# Fitting a nanobody to a cyclase from Oceanospirillum

How do you hold on to a surface that mixes oil with charge? Our site, on a cyclase from Oceanospirillum, is built mainly from helices and a neighbouring loop. Leucines, valines and a methionine lie among acidic side chains and an arginine, so a binder has to cover the greasy parts while accommodating the charges. All the structures and binding effects here are computed predictions, not measurements.

The target, possibly one domain of the protein: MAMFVVNHKVNDFSTWKLVYDAHQATRNKFGIHDHFVIQSENDPNDVTIIGEGTEQHLRAFLASDELLNAMHSAGVIGEPKVIVGEDCL

The starting nanobody: DVQLVESGGGVVQPGGSLRLSCVASGYSSSSLVIGWYRQAPGKEREKVAHIDPLGITEYADSAKGRFTISRDESKNTVYLQMNSLRPEDTAAYYCRARPEFSLTEYWGQGTLVTVSS

Here is the predicted structure of the unmutated complex.
Amino acid sequence: MAMFVVNHKVNDFSTWKLVYDAHQATRNKFGIHDHFVIQSENDPNDVTIIGEGTEQHLRAFLASDELLNAMHSAGVIGEPKVIVGEDCL
Amino acid sequence: DVQLVESGGGVVQPGGSLRLSCVASGYSSSSLVIGWYRQAPGKEREKVAHIDPLGITEYADSAKGRFTISRDESKNTVYLQMNSLRPEDTAAYYCRARPEFSLTEYWGQGTLVTVSS
């Protein structure tokens, strides 16, 4: 299992969260399991998502049109930042 | 800047075959998700197939068993081999490239495929 951290800005958190929650079935299909959704204290539209999946599943999800379309619909702006790695604890 | 040049379109009879080529420049084709999309007159553009940087392929149901996507890294080229062509495959075929986990998309100008008797 790999861990992922995704950070991006959104136009409006409440709108983004509705689309994000509706997208859960697609994440399950790809084997992606989120653990945390975090709003920055200083910017409620600066969102970080932390979760896990196999590296293969994460790459398939990141390449998918489903995610691309969801990001557009959810109002994600700019290029997301993504870290994928191992838990070293 | 990624540039994509499609070729290989043409007129073919039903049951025939064509091979489309998409030559990528300005970026290694092995670092992009590259796919083929098509749009028939009066219809929405639809995905046909893609190949990811690991070489893993995905096909639309309409393409399974008849079309094959492949990559030749030495030529920075992605191919779509289309067999058993039908009149409903008539469309403009477009190559799209996208870096993994990116909102950026690059599109070619398209190549026309006509399947008619």
């Amino acid at each position: 299992m790999a861990m992922f951290v995704v950070n991006h800005k959104v136009n409006d958190f409440s709108t983004w969260k509705l689309v994000y929650d509706a997208h859960q079935a697609t994440r399950n299909k790809f084997g992606i399991h989120d653990h945390f959704v975090i709003q920055s204290e200083n910017d409620p539209n600066d969102v970080t998502i932390i979760g896990e999946g196999t590296e293969q599943h994460l790459r398939a999800f990141l390449a998918s049109d489903e995610l691309l379309n969801a990001m557009h619909s959810a109002g994600v702006i700019g290029e997301p930042k993504v870290i994928v790695g191992e838990d070293c604890l | 800047d990624v540039q994509l040049v499609e070729s290989g379109g043409g007129v073919v009879q039903p049951g025939g075959s064509l091979r489309l080529s998409c030559v990528a420049s300005g970026y290694s084709s092995s670092s992009l998700v590259i796919g083929w999309y098509r749009q028939a007159p009066g219809k929405e553009r639809e995905k046909v197939a893609h190949i990811d940087p690991l070489g893993i392929t995905e096909y639309a149901d309409s393409a399974k068993g008849r079309f094959t996507i492949s990559r030749d890294e030495s030529k920075n080229t992605v191919y779509l081999q289309m067999n058993s062509l039908r009149p409903e495959d008539t469309a403009a075929y477009y190559c799209r490239a996208r870096p993994e986990f990116s909102l950026t998309e690059y599109w070619g100008q398209g190549t026309l495929v006509t399947v008619s008797s």

Numbering runs sequentially along each chain, without an antibody scheme. Every edit is in the binder, and each variant is built on and compared with the incumbent, our best design so far.

## 1. Positions 33 and 104

According to the structural model, valine 33 to alanine with threonine 104 to isoleucine greatly decreases binding. In CDR1, Val33 rested on the target's Ala63, while in CDR3, Thr104 hydrogen-bonded to its Glu79. The variant cannot be placed reliably. A shorter side chain and a missing hydroxyl could each contribute.

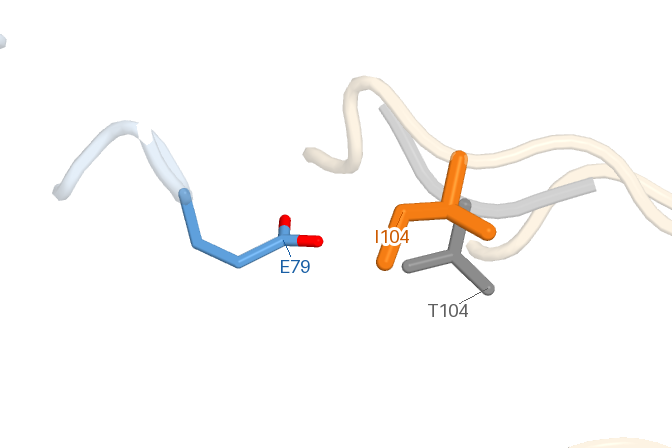
Threonine 104 to isoleucine beside Glu79, with the old side chain gray, the new one orange and target residues blue. These views use one predicted model apiece and draw its polar contacts as dashes; the description keeps to bonds found in a majority of the models.

## 2. Position 100

Next we assess glutamate 100 to glutamine, in CDR3; the binder is predicted to perform like the incumbent. A salt bridge to the target's Arg59 fades to a glancing touch, and binder Leu103 leaves the target's His72. That charge pair seems to add little, perhaps because water competes for it.

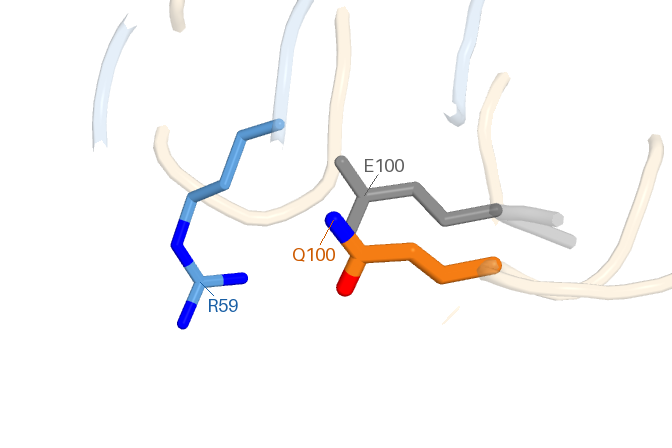
Glutamate 100 to glutamine, with the target's Arg59.

## 3. Position 96

The arginine 96 to tyrosine form is expected to grip the target less tightly. This CDR3 arginine made a salt bridge with the target's Asp65, and no dependable pose emerges without it. Tyrosine cannot supply a positive charge, which suggests that this charge pair does matter.

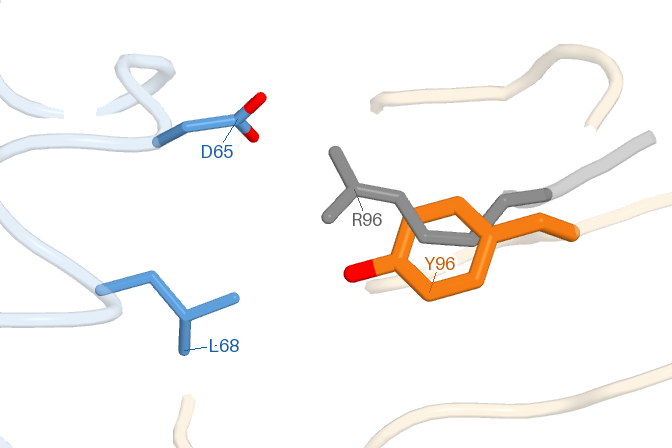
Arginine 96 to tyrosine, with the target's Asp65 and Leu68.

## 4. Positions 50, 53 and 105

Given histidine 50 to isoleucine, proline 53 to lysine and glutamate 105 to arginine, the binder is predicted to bind far worse. In CDR2, His50 grazed the target's Ala63 and Pro53 its Arg59; in CDR3, Glu105 lay against its Leu68. The pose becomes uncertain. Lysine might repel Arg59, but we cannot separate these edits.

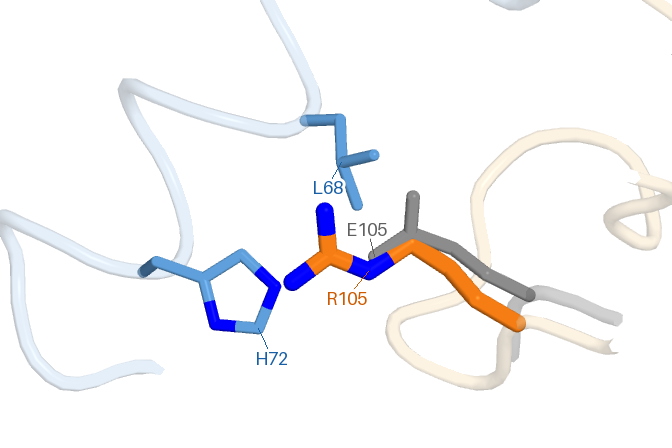
Glutamate 105 to arginine, with the target's Leu68 and His72.

## 5. Positions 54 and 98

In the model, leucine 54 to tyrosine with arginine 98 to glycine sharply decreases binding. Leu54, in CDR2, leaned on the target's Arg59. Arg98, in CDR3, hydrogen-bonded to the backbone of the target's Leu62 and Ala63 and covered its Leu68. No convincing complex forms. Glycine has no side chain for either job, making it the natural suspect.

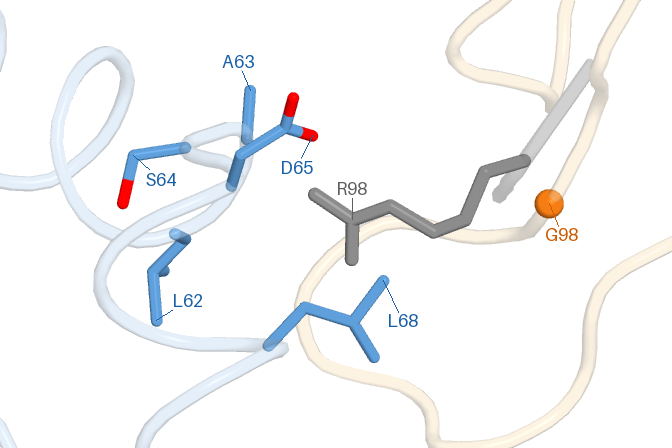
Arginine 98 to glycine, with the target's Leu62 through Asp65 and Leu68.

## 6. Positions 101 and 104

With phenylalanine 101 to tyrosine and threonine 104 to asparagine, both in CDR3, predicted performance matches the incumbent's. The ring still sits on the target's Leu62 and Val82, and asparagine preserves the hydrogen bond to its Glu79. Binder Leu103 gains the target's Ile77 but loses His72 and a backbone hydrogen bond to Glu79. Similar chemistry apparently does similar work.

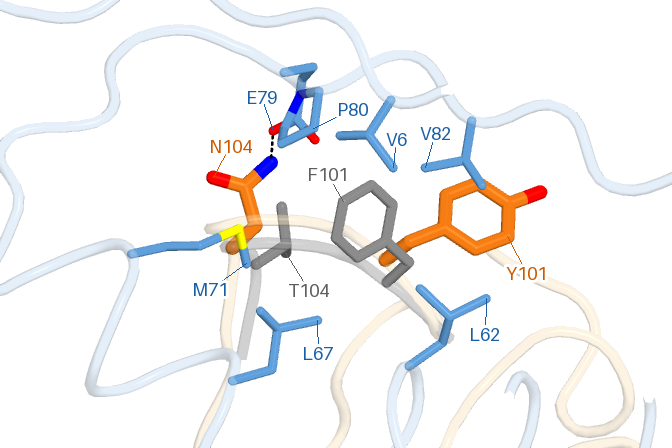
Phenylalanine 101 to tyrosine and threonine 104 to asparagine, with target residues including Leu62, Glu79 and Val82.

## 7. Positions 54 and 100

The form carrying leucine 54 to valine and glutamate 100 to tyrosine is expected to grip about as tightly as the incumbent. Valine still meets the target's Arg59, and Tyr100 trades the salt bridge for packing against Arg59 and Leu62. Binder Arg98 loses its hydrogen bond to that leucine's backbone. Gains and losses may cancel.

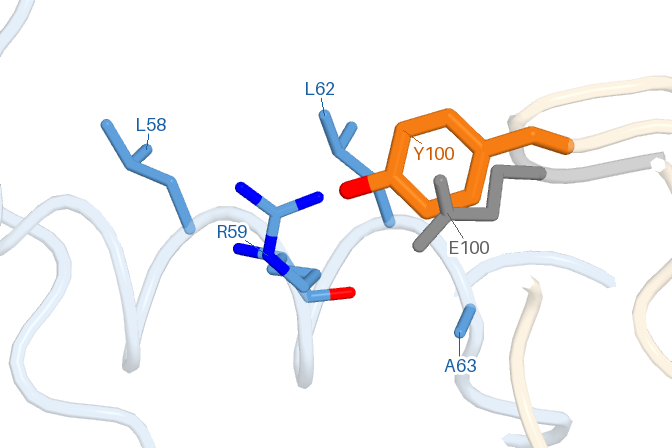
Glutamate 100 to tyrosine, with the target's Leu58, Arg59, Leu62 and Ala63.

## 8. Positions 96 and 100

Give the binder arginine 96 to histidine and glutamate 100 to isoleucine, and it is predicted to bind worse. The salt bridges to the target's Asp65 and Arg59 both lose their partners, and the placement is unreliable. Since position 100 has already tolerated losing its charge, suspicion falls on the short, mostly neutral histidine.

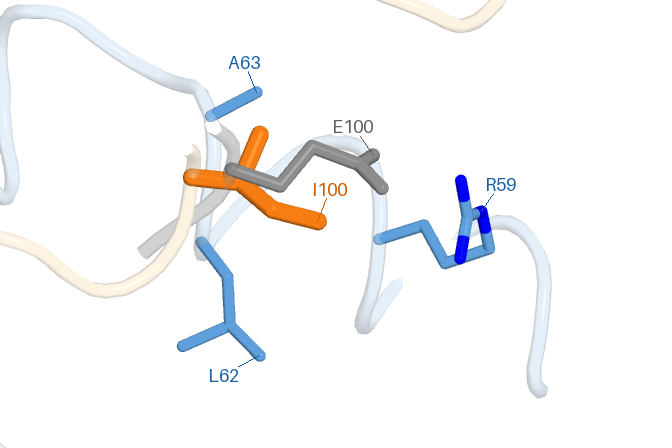
Glutamate 100 to isoleucine, with the target's Arg59, Leu62 and Ala63.

## 9. Positions 54, 98 and 101

According to the model, combining leucine 54 to tyrosine, arginine 98 to glycine and phenylalanine 101 to leucine greatly reduces binding. This is variant 5 with a smaller side chain facing the target's Leu62 and Val82. Again the pose is unresolved, so leucine evidently cannot rescue that pair of edits.

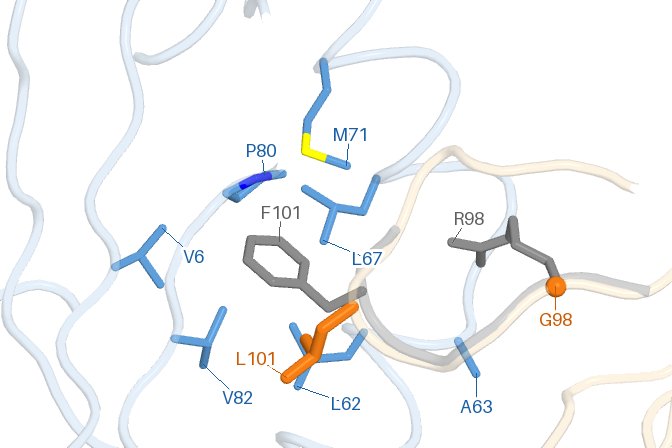
Phenylalanine 101 to leucine and arginine 98 to glycine, laid onto the earlier design's pose, with target residues including Leu62, Ala63 and Val82.

## 10. Positions 54 and 100

We assess leucine 54 to tyrosine with glutamate 100 to tyrosine; the binder is predicted to outperform the incumbent, and replaces it. Tyr54 lies against the target's Arg59. Tyr100 covers Arg59, Leu62 and Ala63 and hydrogen-bonds to the arginine's backbone.

Only position 54 distinguishes this from variant 7, so the model prefers tyrosine to valine here, plausibly because a broad ring suits arginine's flat, charged end. That also strengthens the case against Gly98 in variants 5 and 9.

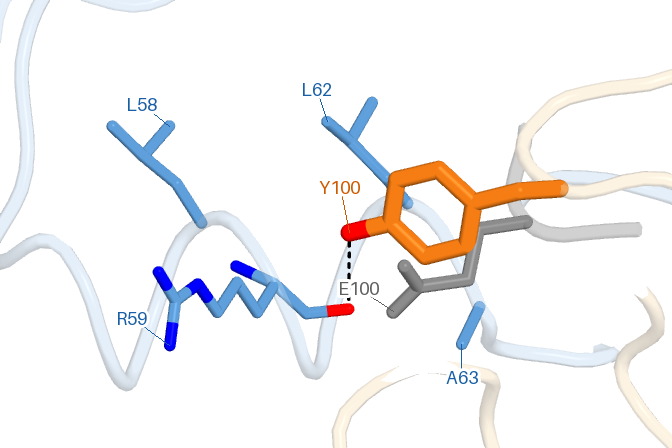
Glutamate 100 to tyrosine, with the target's Leu58, Arg59, Leu62 and Ala63.

## 11. Positions 54 and 100

The form with tyrosine 54 to leucine and tyrosine 100 to phenylalanine is modelled as gripping far less tightly. One ring beside the target's Arg59 is gone, the other lacks the hydroxyl that could bond to its backbone, and no trustworthy pose remains. The starting design managed without either tyrosine, so those contacts hardly explain so large a drop.

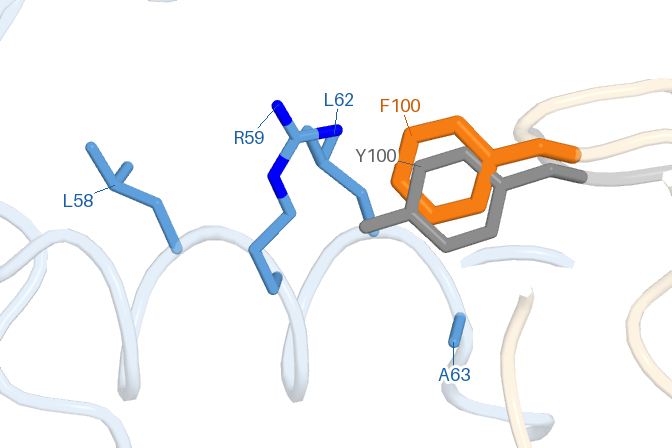
Tyrosine 100 to phenylalanine, with the target's Leu58, Arg59, Leu62 and Ala63.

## 12. Positions 96 and 104

If the binder receives arginine 96 to lysine and threonine 104 to isoleucine, it is expected to bind worse. Lysine keeps the salt bridge to the target's Asp65, while isoleucine touches its Glu79 without hydrogen-bonding. Lysine may engage the carboxylate less fully than arginine, or a greasy neighbour may suit Glu79 poorly.

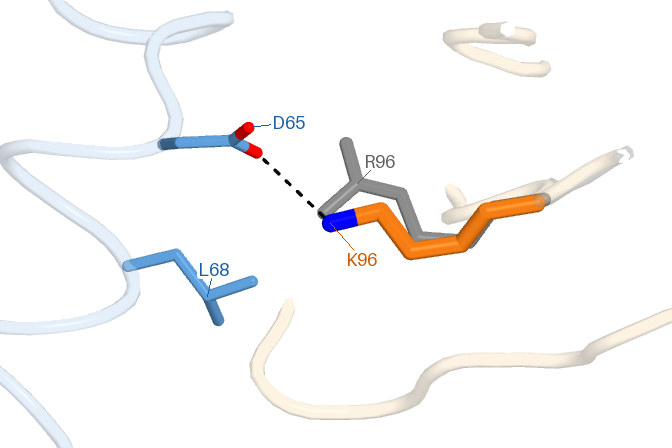
Arginine 96 to lysine, with the target's Asp65 and Leu68.

## 13. Positions 100 and 103

The model has tyrosine 100 to serine with leucine 103 to serine decreasing binding steeply. Tyr100 covered the target's Arg59, Leu62 and Ala63, while Leu103, in CDR3, nestled among its Met71, His72, Val76, Ile77 and Pro80. The complex is now poorly defined. Small polar serines presumably leave both patches uncovered.

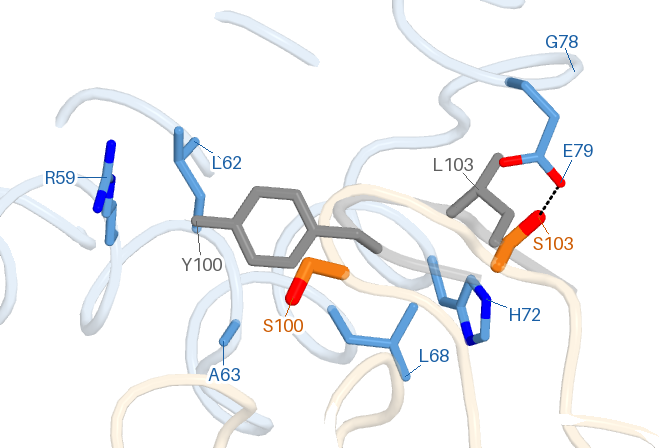
Tyrosine 100 to serine and leucine 103 to serine, with target residues including Arg59, Leu62, Leu68 and His72.

## 14. Position 101

With phenylalanine 101 to alanine, the binder is predicted to outperform the incumbent, and we carry it forward. The ring touched the target's Val6, Leu62, Leu67, Met71, Pro80 and Val82; alanine keeps only Leu62 and Val82. Target Ala63 gains binder Arg98 as a neighbour and loses Tyr100. Why should less contact help? The contacts don't say, though the ring may have crowded the loop.

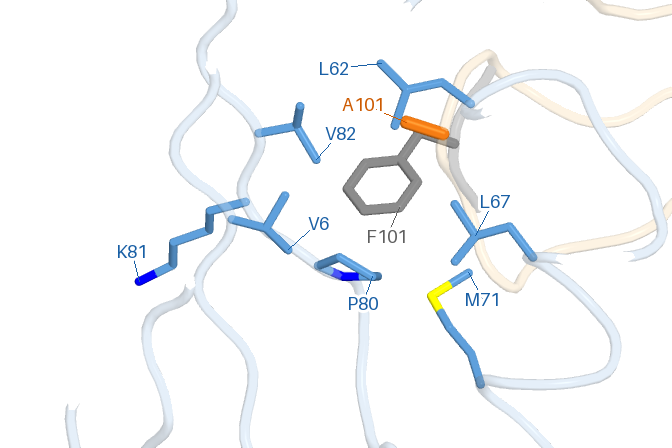
Phenylalanine 101 to alanine, with target residues including Leu62, Met71 and Val82.

## 15. Positions 98 and 103

The form carrying arginine 98 to serine and leucine 103 to valine is expected to grip far less tightly. Arg98 bonded to the target's backbone at Leu62, Ala63 and Ser64, and Leu103 reached its Met71, His72, Val76 and Pro80. The model finds no secure arrangement. Both replacements are shorter, so lost reach is a reasonable explanation.

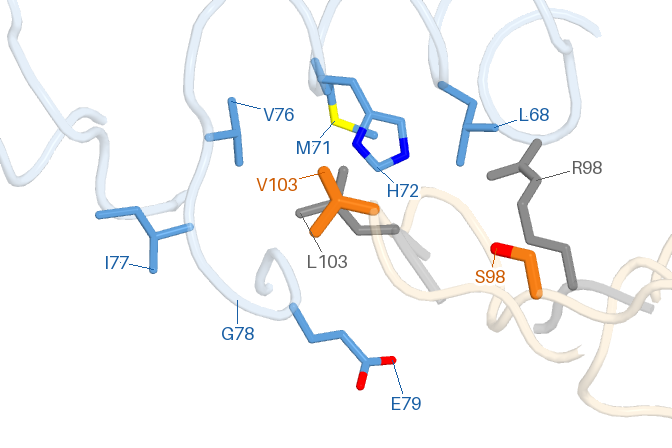
Arginine 98 to serine and leucine 103 to valine, with target residues including Leu68, Met71, His72 and Val76.

## 16. Positions 34, 54 and 101

Given isoleucine 34 to leucine, tyrosine 54 to leucine and alanine 101 to phenylalanine, the binder is predicted to bind worse. Position 34, in CDR1, stays clear of the target, Leu54 still meets its Arg59, and Phe101 recovers its broad hydrophobic contacts. Binder Glu58 also approaches the target's like-charged Glu66. The loss fits the earlier preferences at 54 and 101, without isolating either.

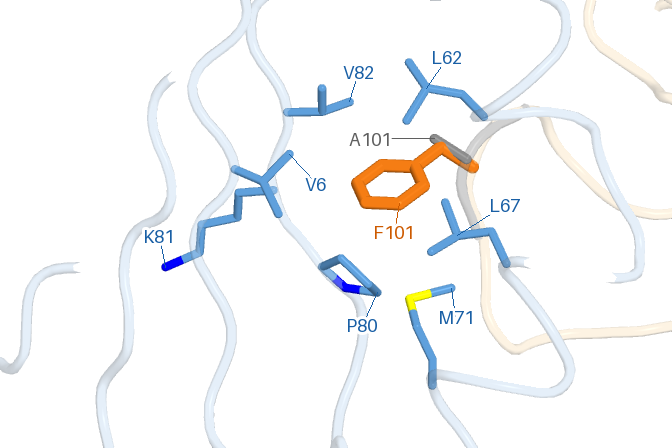
Alanine 101 to phenylalanine, with target residues including Leu62, Met71 and Val82.

## 17. Positions 101 and 102

According to the model, alanine 101 to aspartate with serine 102 to glycine decreases binding. Aspartate puts a charge against the target's nonpolar Leu62 and Val82. Glycine, next along CDR3, gives up serine's hydrogen bond to Glu79 and merely brushes the target. Either the poorly solvated charge or the missing bond could be responsible.

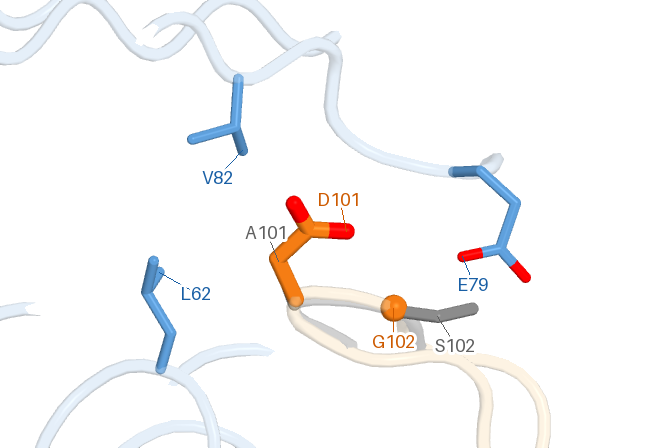
Alanine 101 to aspartate and serine 102 to glycine, with the target's Leu62, Glu79 and Val82.

## 18. Positions 56 and 99

We assess isoleucine 56 to asparagine with proline 99 to arginine; the binder is predicted to beat the incumbent, and both edits stay. Neither position had a steady contact. Now Asn56, in CDR2, skims the target's Arg59, and Arg99, in CDR3, skims its Glu79.

Binder Ala101 gains a backbone-to-backbone hydrogen bond with the target's Leu62, Tyr100 regains Ala63 and Leu103 reaches Ile77, while Arg98 loses some of its contacts. Removing proline may let the loop settle differently, though asparagine could also contribute.

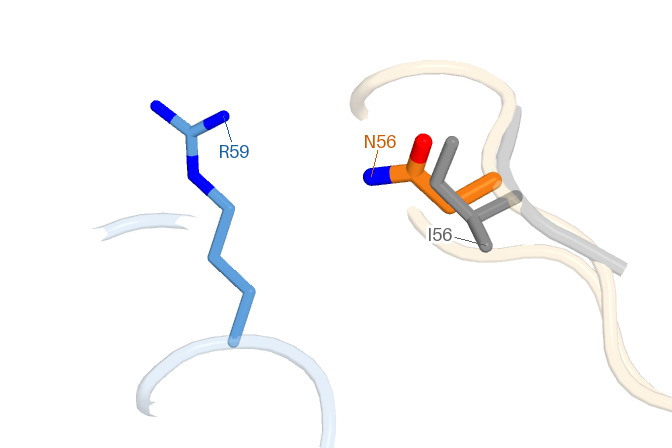
Isoleucine 56 to asparagine, with the target's Arg59.

## 19. Positions 29, 34 and 104

The form with serine 29 to valine, isoleucine 34 to valine and threonine 104 to glutamate is expected to grip more tightly, and becomes the incumbent. Neither CDR1 valine holds a steady target contact, and Glu104 exchanges hydrogen bonds with the target's Glu79 for a like-charge encounter. These contacts don't explain the gain.

Elsewhere, the binder's framework Lys47 forms a salt bridge with the target's Asp65, Asp52 meets its Ala63, and Tyr54 reaches its Glu55. The benefit may therefore be indirect.

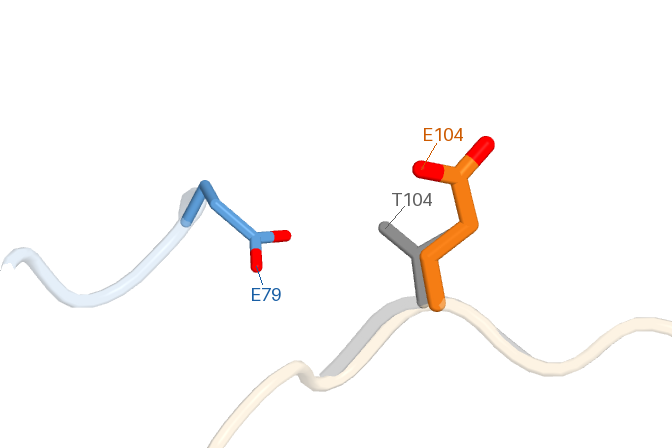
Threonine 104 to glutamate, with the target's Glu79.

## What this target asks for

Variant 19, which accumulates the edits of variants 10, 14 and 18, is our best design, with a confidently modelled interface and far better predicted binding than the start.

Its sequence: DVQLVESGGGVVQPGGSLRLSCVASGYSVSSLVVGWYRQAPGKEREKVAHIDPYGNTEYADSAKGRFTISRDESKNTVYLQMNSLRPEDTAAYYCRARRYASLEEYWGQGTLVTVSS

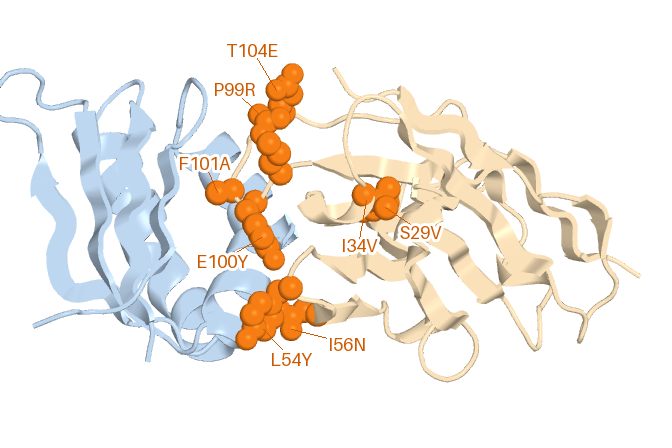
The final complex, with the target pale blue, the binder pale orange and side chains that differ from the start as orange spheres.

The predictions favor arginine at binder position 96, pairing with the target's Asp65 alongside framework Tyr37 and Lys47. They favor another arginine at 98, long enough to bond to the backbone of the target's Ala63 and cover its Leu68. Around the target's Arg59, tyrosines at 54 and 100 together are predicted to do better than the original leucine and glutamate.

On the hydrophobic side, the model prefers a small alanine at 101, beside the target's Leu62, and retains leucine at 103 against its Met71, His72, Val76 and Ile77. Polar partners complete the final interface: binder Ser102 and Arg99 engage the target's Glu79, and Asn56 hydrogen-bonds to its Gln56.

The predictions argue against replacing Arg96, shortening 98 or 103, or putting a large ring or an acid at 101, although much of that evidence comes from combined edits. Glu104 belongs to a favorable combination, but nothing shows that placing it beside the target's Glu79 helps in itself.